# Editing a minibinder against an archaeal DUF424 domain-containing protein

Target sequence: MYLKIHKTGPQEVVALCDEELIGKTLEENKFQLKISERFYKGEELSEDKIINILKSMGNLNIVGDKSVELALKIGIISEEDIIKIKGVPHVQVISF

Starting binder: SKKKIAEEAAVMFYPLSKESPDAAKLYELLIAMANGKITFEELRKEGEKVITNGVIGNLFNKVLKKLKKKLQ

Co-folded model of the target and the binder:
């Protein structure tokens, strides 16, 4: 899993992505998601570090089966937060 | 302050704005609202006109709900 923190002024957005998704474009109906290196290709961290960051940050952008499953397991999202694009789960969480 | 709330909402779109025309336009609209140039209702209406991507649309709807509650 790749984790990247985007710092924009006073707020931070965490991008979490399954490694194999990098460079792909998911498109289904009116939904399009480009899994760009710029937004998603962050650091490969230990699961424990990823969990700590996910629990401490309120603005999340999560894509992929492994990444979304982890977020569900630790209780920071629920099933109704998930959209699927070509069968790939994606979650956007906001906190401001 | 109402300005800070709108600026915080704009941050949700800024990292995506380099790759998403929808996100770039929504960022500009949110900053315009933060600066008092448009109202919340104008933001909602203009945002609906510019969105073509359902992923960005879903994010915008979440942001609008939170903005409406915080700006009461």
């Amino acid at each position: 899993m790749y984790l990247k923190i985007h710092k924009t002024g006073p707020q931070e957005v965490v991008a979490l992505c399954d490694e194999e998704l990098i460079g792909k474009t998911l498109e289904e109906n009116k939904f399009q998601l480009k899994i760009s290196e710029r937004f998603y290709k962050g650091e490969e961290l230990s699961e424990d570090k990823i969990i700590n960051i996910l629990k401490s940050m309120g603005n999340l952008n999560i894509v992929g089966d492994k990444s979304v499953e982890l977020a569900l397991k630790i209780g920071i999202i629920s099933e109704e937060d998930i959209i699927k694009i070509k069968g790939v789960p994606h979650v956007q969480v906001i906190s401001f | 302050s109402k300005k800070k709330i709108a600026e915080e909402a704009a941050v949700m779109f800024y990292p995506l704005s380099k790759e998403s025309p929808d996100a770039a336009k929504l960022y500009e609209l949110l900053i315009a609202m933060a600066n008092g140039k448009i109202t919340f209702e104008e933001l909602r209406k203009e945002g609906e006109k510019v969105i073509t991507n359902g992923v960005i649309g879903n994010l915008f709807n979440k942001v609008l709900k939170k903005l409406k509650k915080k700006l009461q």

All structures and binding outcomes here come from prediction rather than experiment.

## Leu16Asn

What happens when the binder's Leu16 becomes asparagine?

Prediction: The edit is damaging, so the starting design remains the template, the best design so far. Leu16 packs against the target's Phe39, whereas asparagine only grazes target Phe39 and Asn61, apparently surrendering hydrophobic contact without compensation. Binder Lys18 and Val55 also lose contacts.

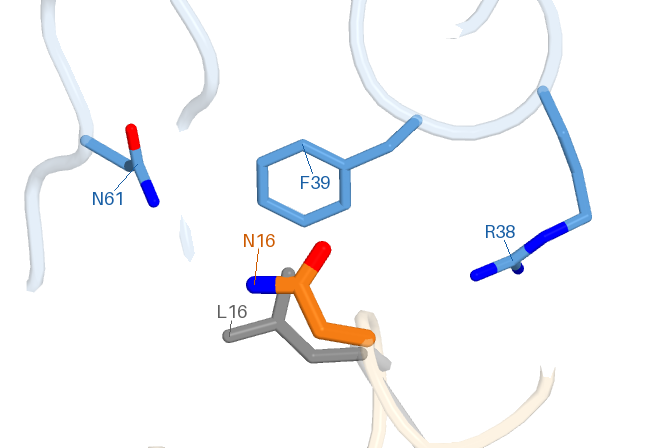
Leu16Asn, with the old side chain gray, the new one orange, and target Arg38, Phe39 and Asn61 blue. In every panel, a dashed line is a polar contact in that particular model; the text counts only contacts that most of the models share.

## Met12Lys

How does a charge in the binder's first helix fare?

Prediction: Met12Lys is advantageous and becomes the template. Methionine rests against target Val13, Asn59 and Ile94. Lysine packs with target Ile94 and Phe96 and hydrogen-bonds to Asn59 and the Ser95 backbone. A long chain with a polar tip probably suits this mixed surface.

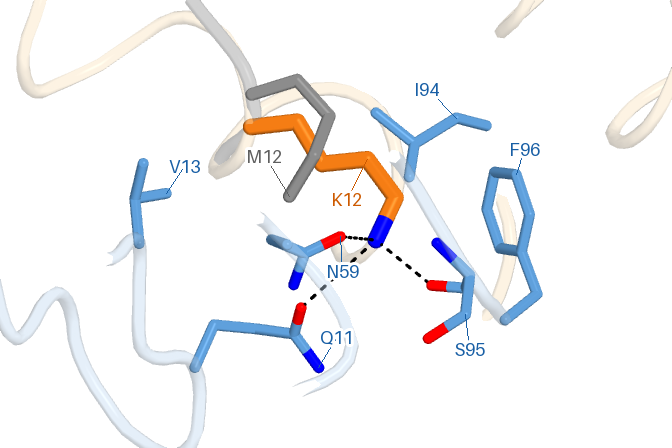
Met12Lys near target Asn59, Ile94, Ser95 and Phe96.

## Pro15Ile, Leu16Asn and Lys18Gln

What if asparagine returns with two neighboring edits?

Prediction: The combination is advantageous and is carried forward as the template. Asn16 now hydrogen-bonds with target Asn61, Gln92 and the backbones of Leu60 and Val93. Where Lys18 leaned on target Arg38, Gln18 bonds to Lys34, Ser36 and Arg38 and packs against Phe39.

Ile15 gives up proline's contacts with target His6, Arg38 and Phe39, lying against Thr8 and Val13. Removing proline frees a backbone NH and may let this segment settle differently, but no edit can take sole credit.

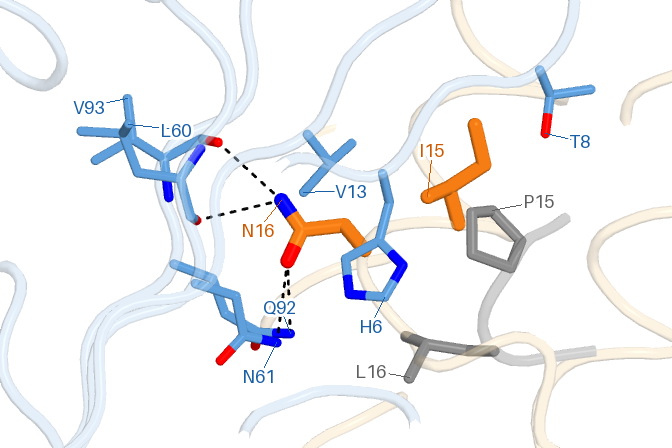
Leu16Asn and Pro15Ile near target Val13, Asn61 and Gln92, with the old binder overlaid on the new pose.

## Gly54Leu

What does a side chain do at binder position 54?

Prediction: Leucine is tolerated, leaving the template unchanged. It preserves glycine's backbone bond to target Lys30 and adds packing against Lys30 and Phe31, without evident benefit.

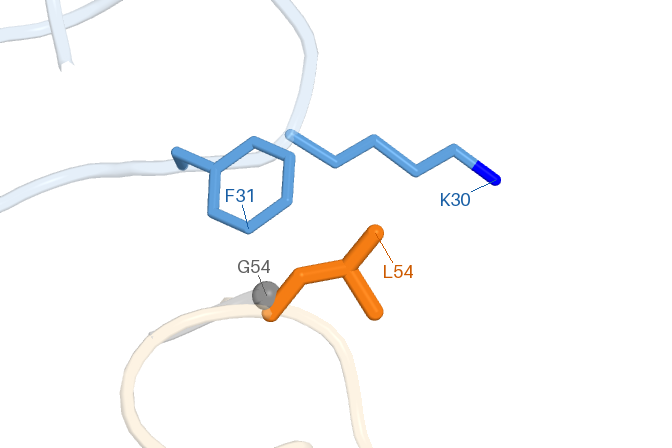
Gly54Leu beside target Lys30 and Phe31.

## Val11Trp

How does a large ring fare in the first helix?

Prediction: It is tolerated without gain, and valine stays. Both side chains touch target Thr8 and Gln11, so the extra bulk seems to find no new partner.

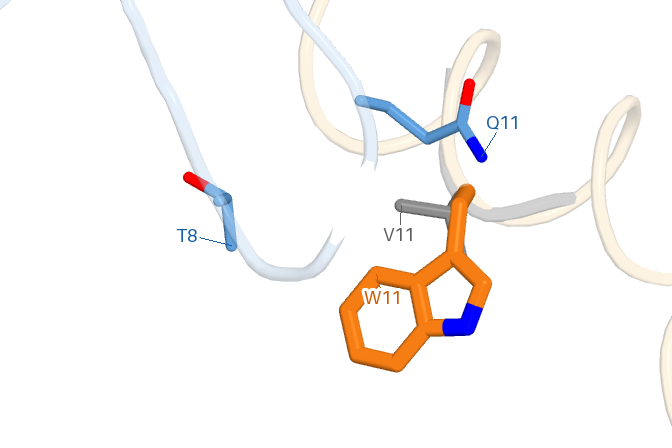
Val11Trp beside target Thr8 and Gln11.

## Glu19Leu, Lys66Tyr and Leu67Val

What follows from changing a loop and the fourth helix together?

Prediction: The result is severely damaging. Leu19 cannot keep glutamate's salt bridge to target Arg38. Tyr66 retains target Phe96 but loses Ile94, and the shorter Val67 no longer reaches Phe96. Binder Ile5 and Glu8 also leave that ring, suggesting that the packing around it loosens.

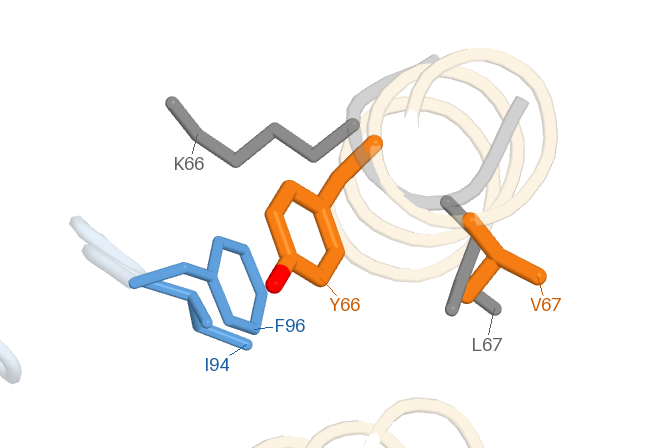
Lys66Tyr and Leu67Val near target Ile94 and Phe96.

## Lys12Arg, Gln18Ile and Asn53Gln

How do two conservative swaps combine with a hydrophobic one?

Prediction: Together they are highly damaging. Arg12 keeps lysine's partners and adds hydrogen bonds. Ile18, however, packs against target Phe39 and Tyr40 without glutamine's bonds. Gln53 abandons target Gln32 for Lys30, and binder Gly54 loses its backbone bond. These polar losses are the likelier cause.

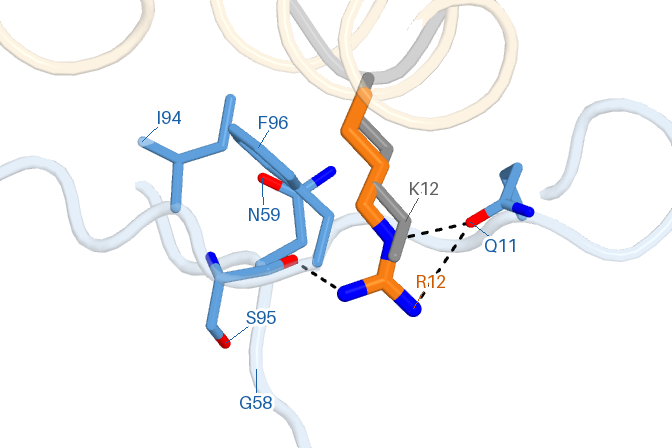
Lys12Arg near target Gln11, Asn59, Ile94 and Ser95.

## Glu19Lys, Gly54Glu and Val55Thr

What comes of a charge reversal and two polar substitutions?

Prediction: All three are tolerated together, and the template stands. Lys19 trades the salt bridge with target Arg38 for a hydrogen bond to Thr8, so that bridge appears dispensable. Glu54 keeps the backbone bond to target Lys30, while Thr55 exchanges packing on Phe31 for a bond to Gln32's backbone.

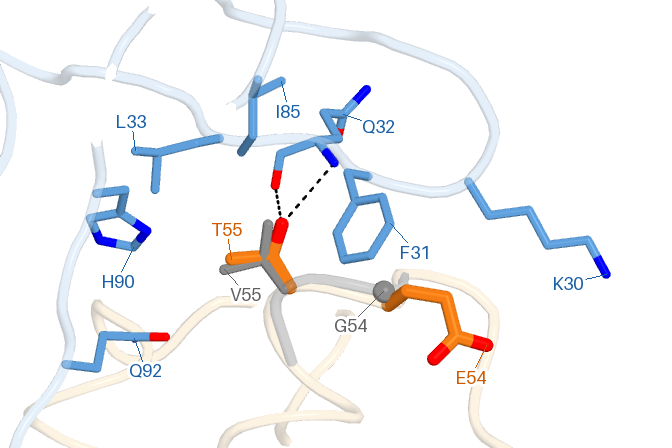
Val55Thr and Gly54Glu near target Lys30, Phe31 and Gln32.

## Ile5Gln, Gly54Ala and Lys66Arg

How does the binder respond to this trio?

Prediction: It is tolerated but brings no improvement. Gln5 only brushes target Phe96, which isoleucine packed against. Arg66 leaves target Ile94 but contacts Ser95 and bonds to Phe96's backbone, perhaps compensating. Ala54 preserves the bond to target Lys30.

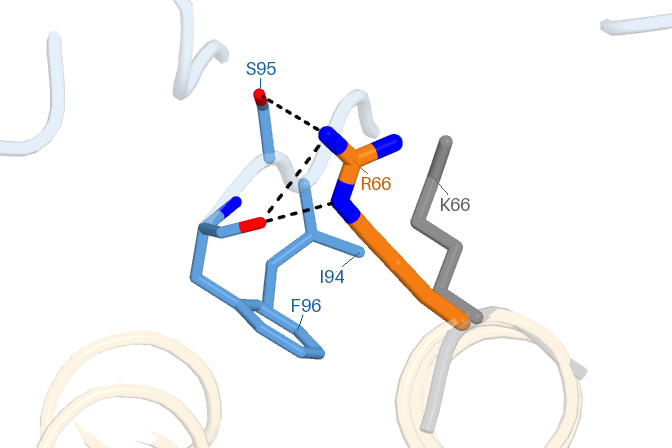
Lys66Arg near target Ile94, Ser95 and Phe96.

## Ile5Gln, Lys12Trp and Lys70Tyr

What if Gln5 accompanies two aromatic replacements?

Prediction: This variant is strongly damaging. Trp12 packs against target Phe96 but forfeits the bond to Ser95's backbone. Tyr70 loses both lysine's packing and its bond to Phe96, Gln5 makes no lasting contact, and binder Asn16 sheds two bonds. Since Gln5 was tolerated earlier, suspicion falls on the aromatics.

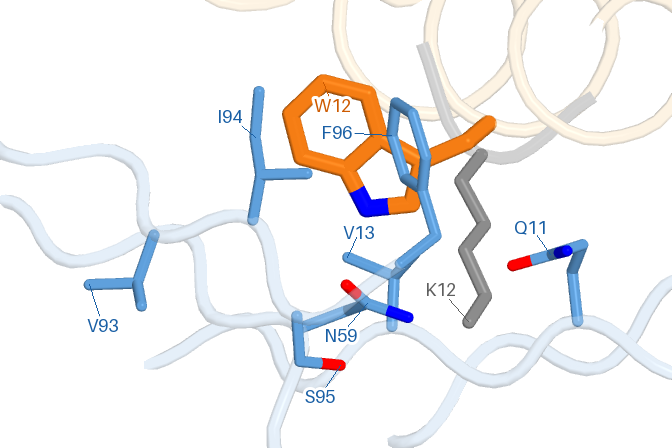
Lys12Trp near target Asn59, Ile94, Ser95 and Phe96.

## Asn16Ser, Thr52Lys and Lys66Arg

What happens with a smaller residue 16 and two basic substitutions?

Prediction: The edits are tolerated, with no change of template. Ser16 loses the bonds to target Leu60 and Val93 but still bonds to Asn61 and Gln92, which may suffice. Lys52, like threonine, scarcely meets target Lys30, and Arg66 again bonds to Phe96's backbone.

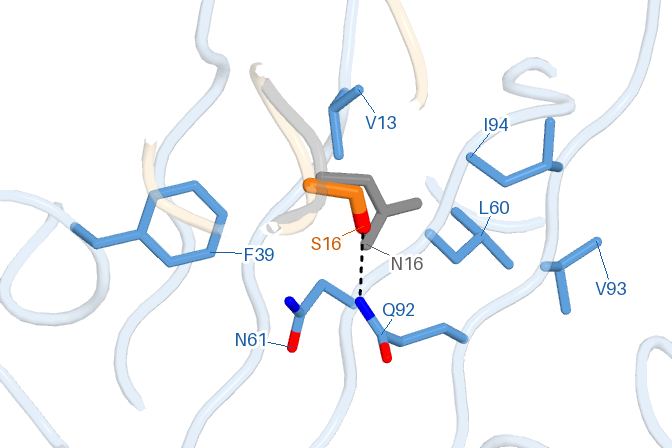
Asn16Ser near target Leu60, Asn61, Gln92 and Val93.

## Gln18Leu, Leu59Ile and Lys62Leu

How do three aliphatic replacements fare?

Prediction: They prove very damaging. Leu18 packs against target Phe39 and Tyr40 but loses glutamine's hydrogen bonds, and Leu62 drops lysine's bond to the target's Gln92 backbone. Ile59 keeps the same partners, so the lost bonds seem the better explanation.

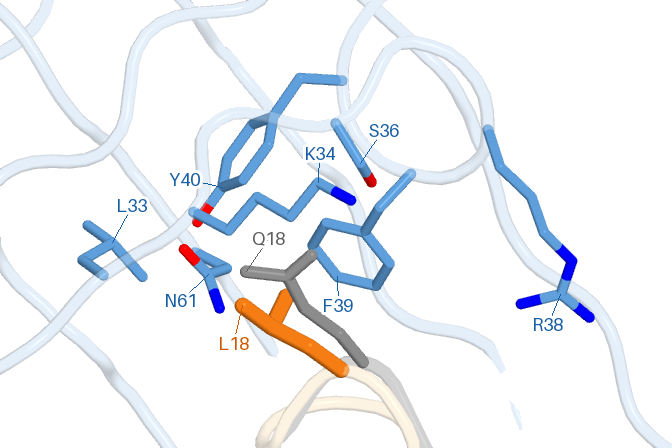
Gln18Leu near target Lys34, Ser36, Arg38, Phe39 and Tyr40.

## Val55Ser, Asn58Tyr and Lys66Tyr

What do three hydroxyl-bearing residues do to the fourth helix?

Prediction: The set is heavily damaging, although Tyr58 gains packing on target Ile83 and a bond to Glu80's backbone. Ser55 barely reaches valine's partner, target Phe31, and Tyr66 again loses Ile94. As in the earlier Tyr66 variant, binder Ile5 and Glu8 leave target Phe96, hinting that tyrosine disturbs this cluster.

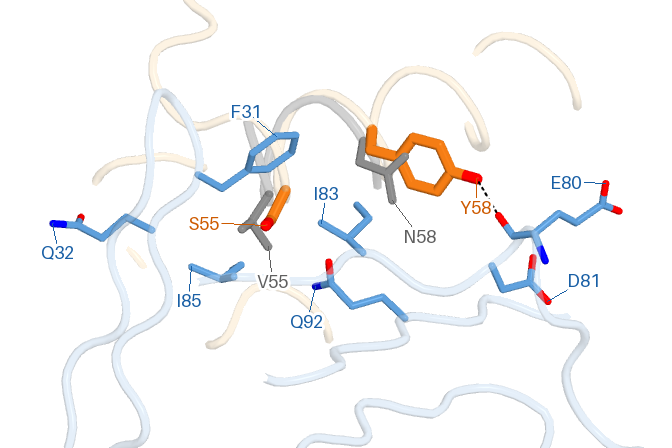
Val55Ser and Asn58Tyr near target Phe31, Glu80 and Ile83.

## Glu8Lys, Ala9Pro and Asn53Asp

What follows from two charge changes and a proline?

Prediction: The effect is severely damaging, and the binder adopts a different pose. Positions 8 and 9 lose target Phe96, position 8 also loses Gln11, and position 53 loses Gln32. Proline may distort the first helix, and aspartate lacks asparagine's side-chain donor, but their effects cannot be separated.

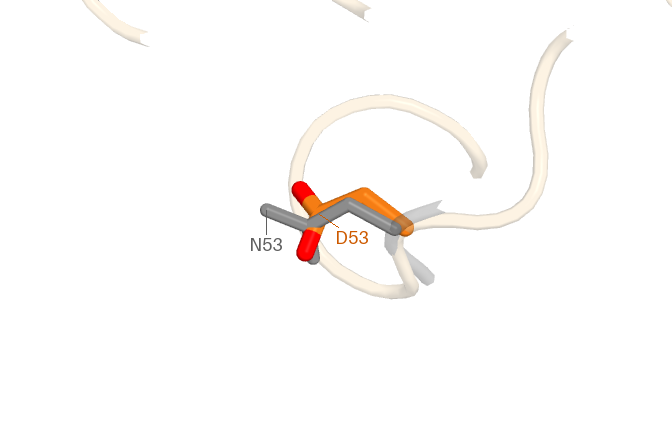
Asn53Asp, with the old binder overlaid on the new pose and no target residue near enough to draw.

## Ile5Leu

Does the branching of binder residue 5 matter?

Prediction: Leucine is tolerated, with no advantage over the template. Both isomers pack against target Phe96, presumably offering similar hydrophobic surface.

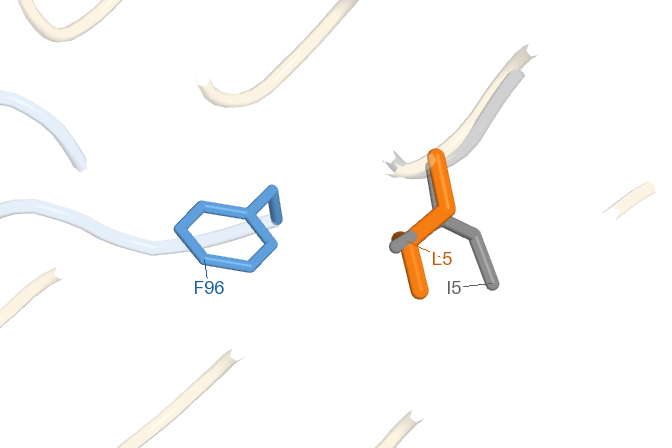
Ile5Leu beside target Phe96.

## Ile15Ala

What happens when binder residue 15 shrinks?

Prediction: Alanine is tolerated, though not adopted. It keeps target Val13 and loses Thr8, while binder Lys12 and Asn16 gain bonds to target Asn59 and Glu19 loses its salt bridge. Isoleucine's bulk therefore looks unnecessary.

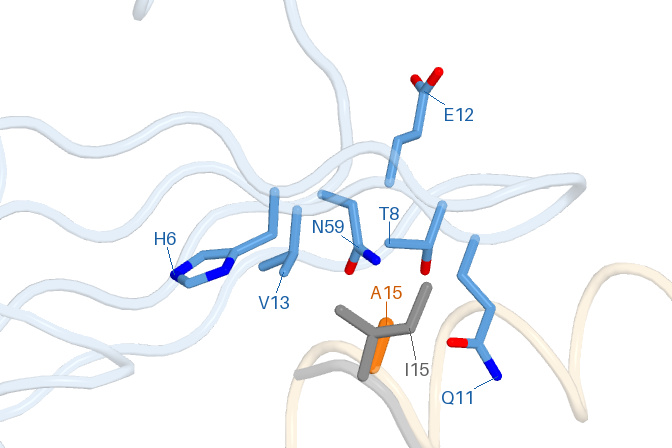
Ile15Ala near target Thr8, Val13 and Asn59.

## Glu8Thr, Lys12Arg and Asp22Gly

How does Arg12 fare in different company?

Prediction: This combination is tolerated, and the template holds. Arg12 keeps lysine's contacts and adds a bond to target Gln11. Thr8 loses Gln11 but retains target Phe96, and Gly22 gives up only a glancing contact with target Gln32. This suggests the earlier Arg12 variant suffered from its other edits.

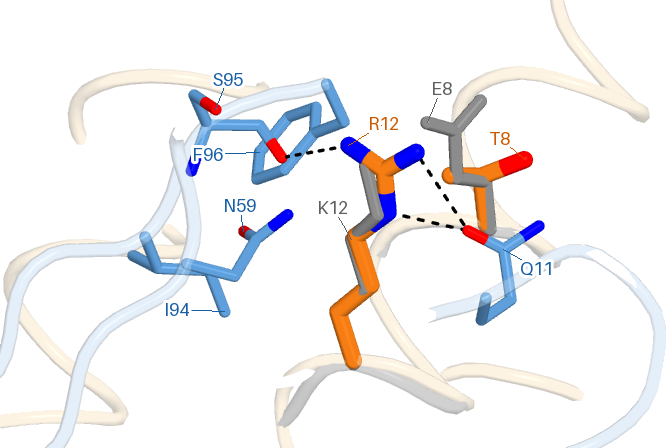
Lys12Arg and Glu8Thr near target Gln11, Ser95 and Phe96.

## What this target wants

The best design carries Met12Lys, Pro15Ile, Leu16Asn and Lys18Gln, and is predicted to bind far better than the starting one.

Final binder: SKKKIAEEAAVKFYINSQESPDAAKLYELLIAMANGKITFEELRKEGEKVITNGVIGNLFNKVLKKLKKKLQ

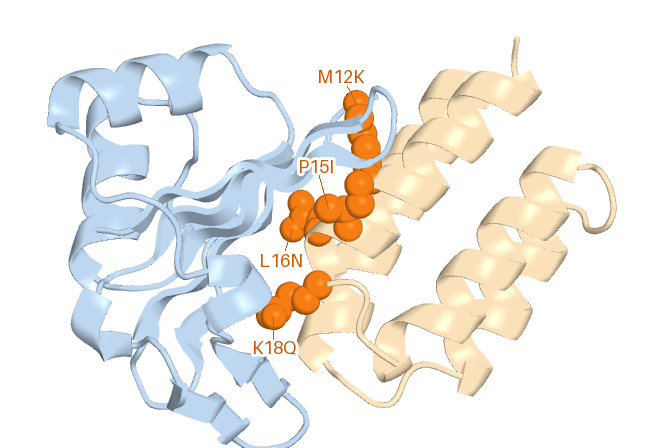
The final complex, with the target pale blue, the binder pale orange and the changed side chains as orange spheres.

The predictions favor hydrogen bonding alongside hydrophobic packing. Binder position 12 suits lysine or arginine, reaching the target's Ser95 backbone. Position 16 suits asparagine or serine, bonding to target Asn61 and Gln92, although asparagine is damaging without the edits at 15 and 18. Gln18 and Asn53 appear worth keeping for their bonds to target Lys34, Ser36, Arg38 and Gln32.

Around target Ile94 and Phe96, the models favor aliphatic packing from binder Ala9, Val63 and Leu67, with long basic side chains at 66 and 70. Binder positions 5, 11, 15 and 54 accept some variety.

The predictions argue against aliphatic residues at 18 or 62, aromatics at 12, 66 or 70, proline at 9, and replacing Asn53. Each was tried only alongside other edits, so these warnings remain inferences.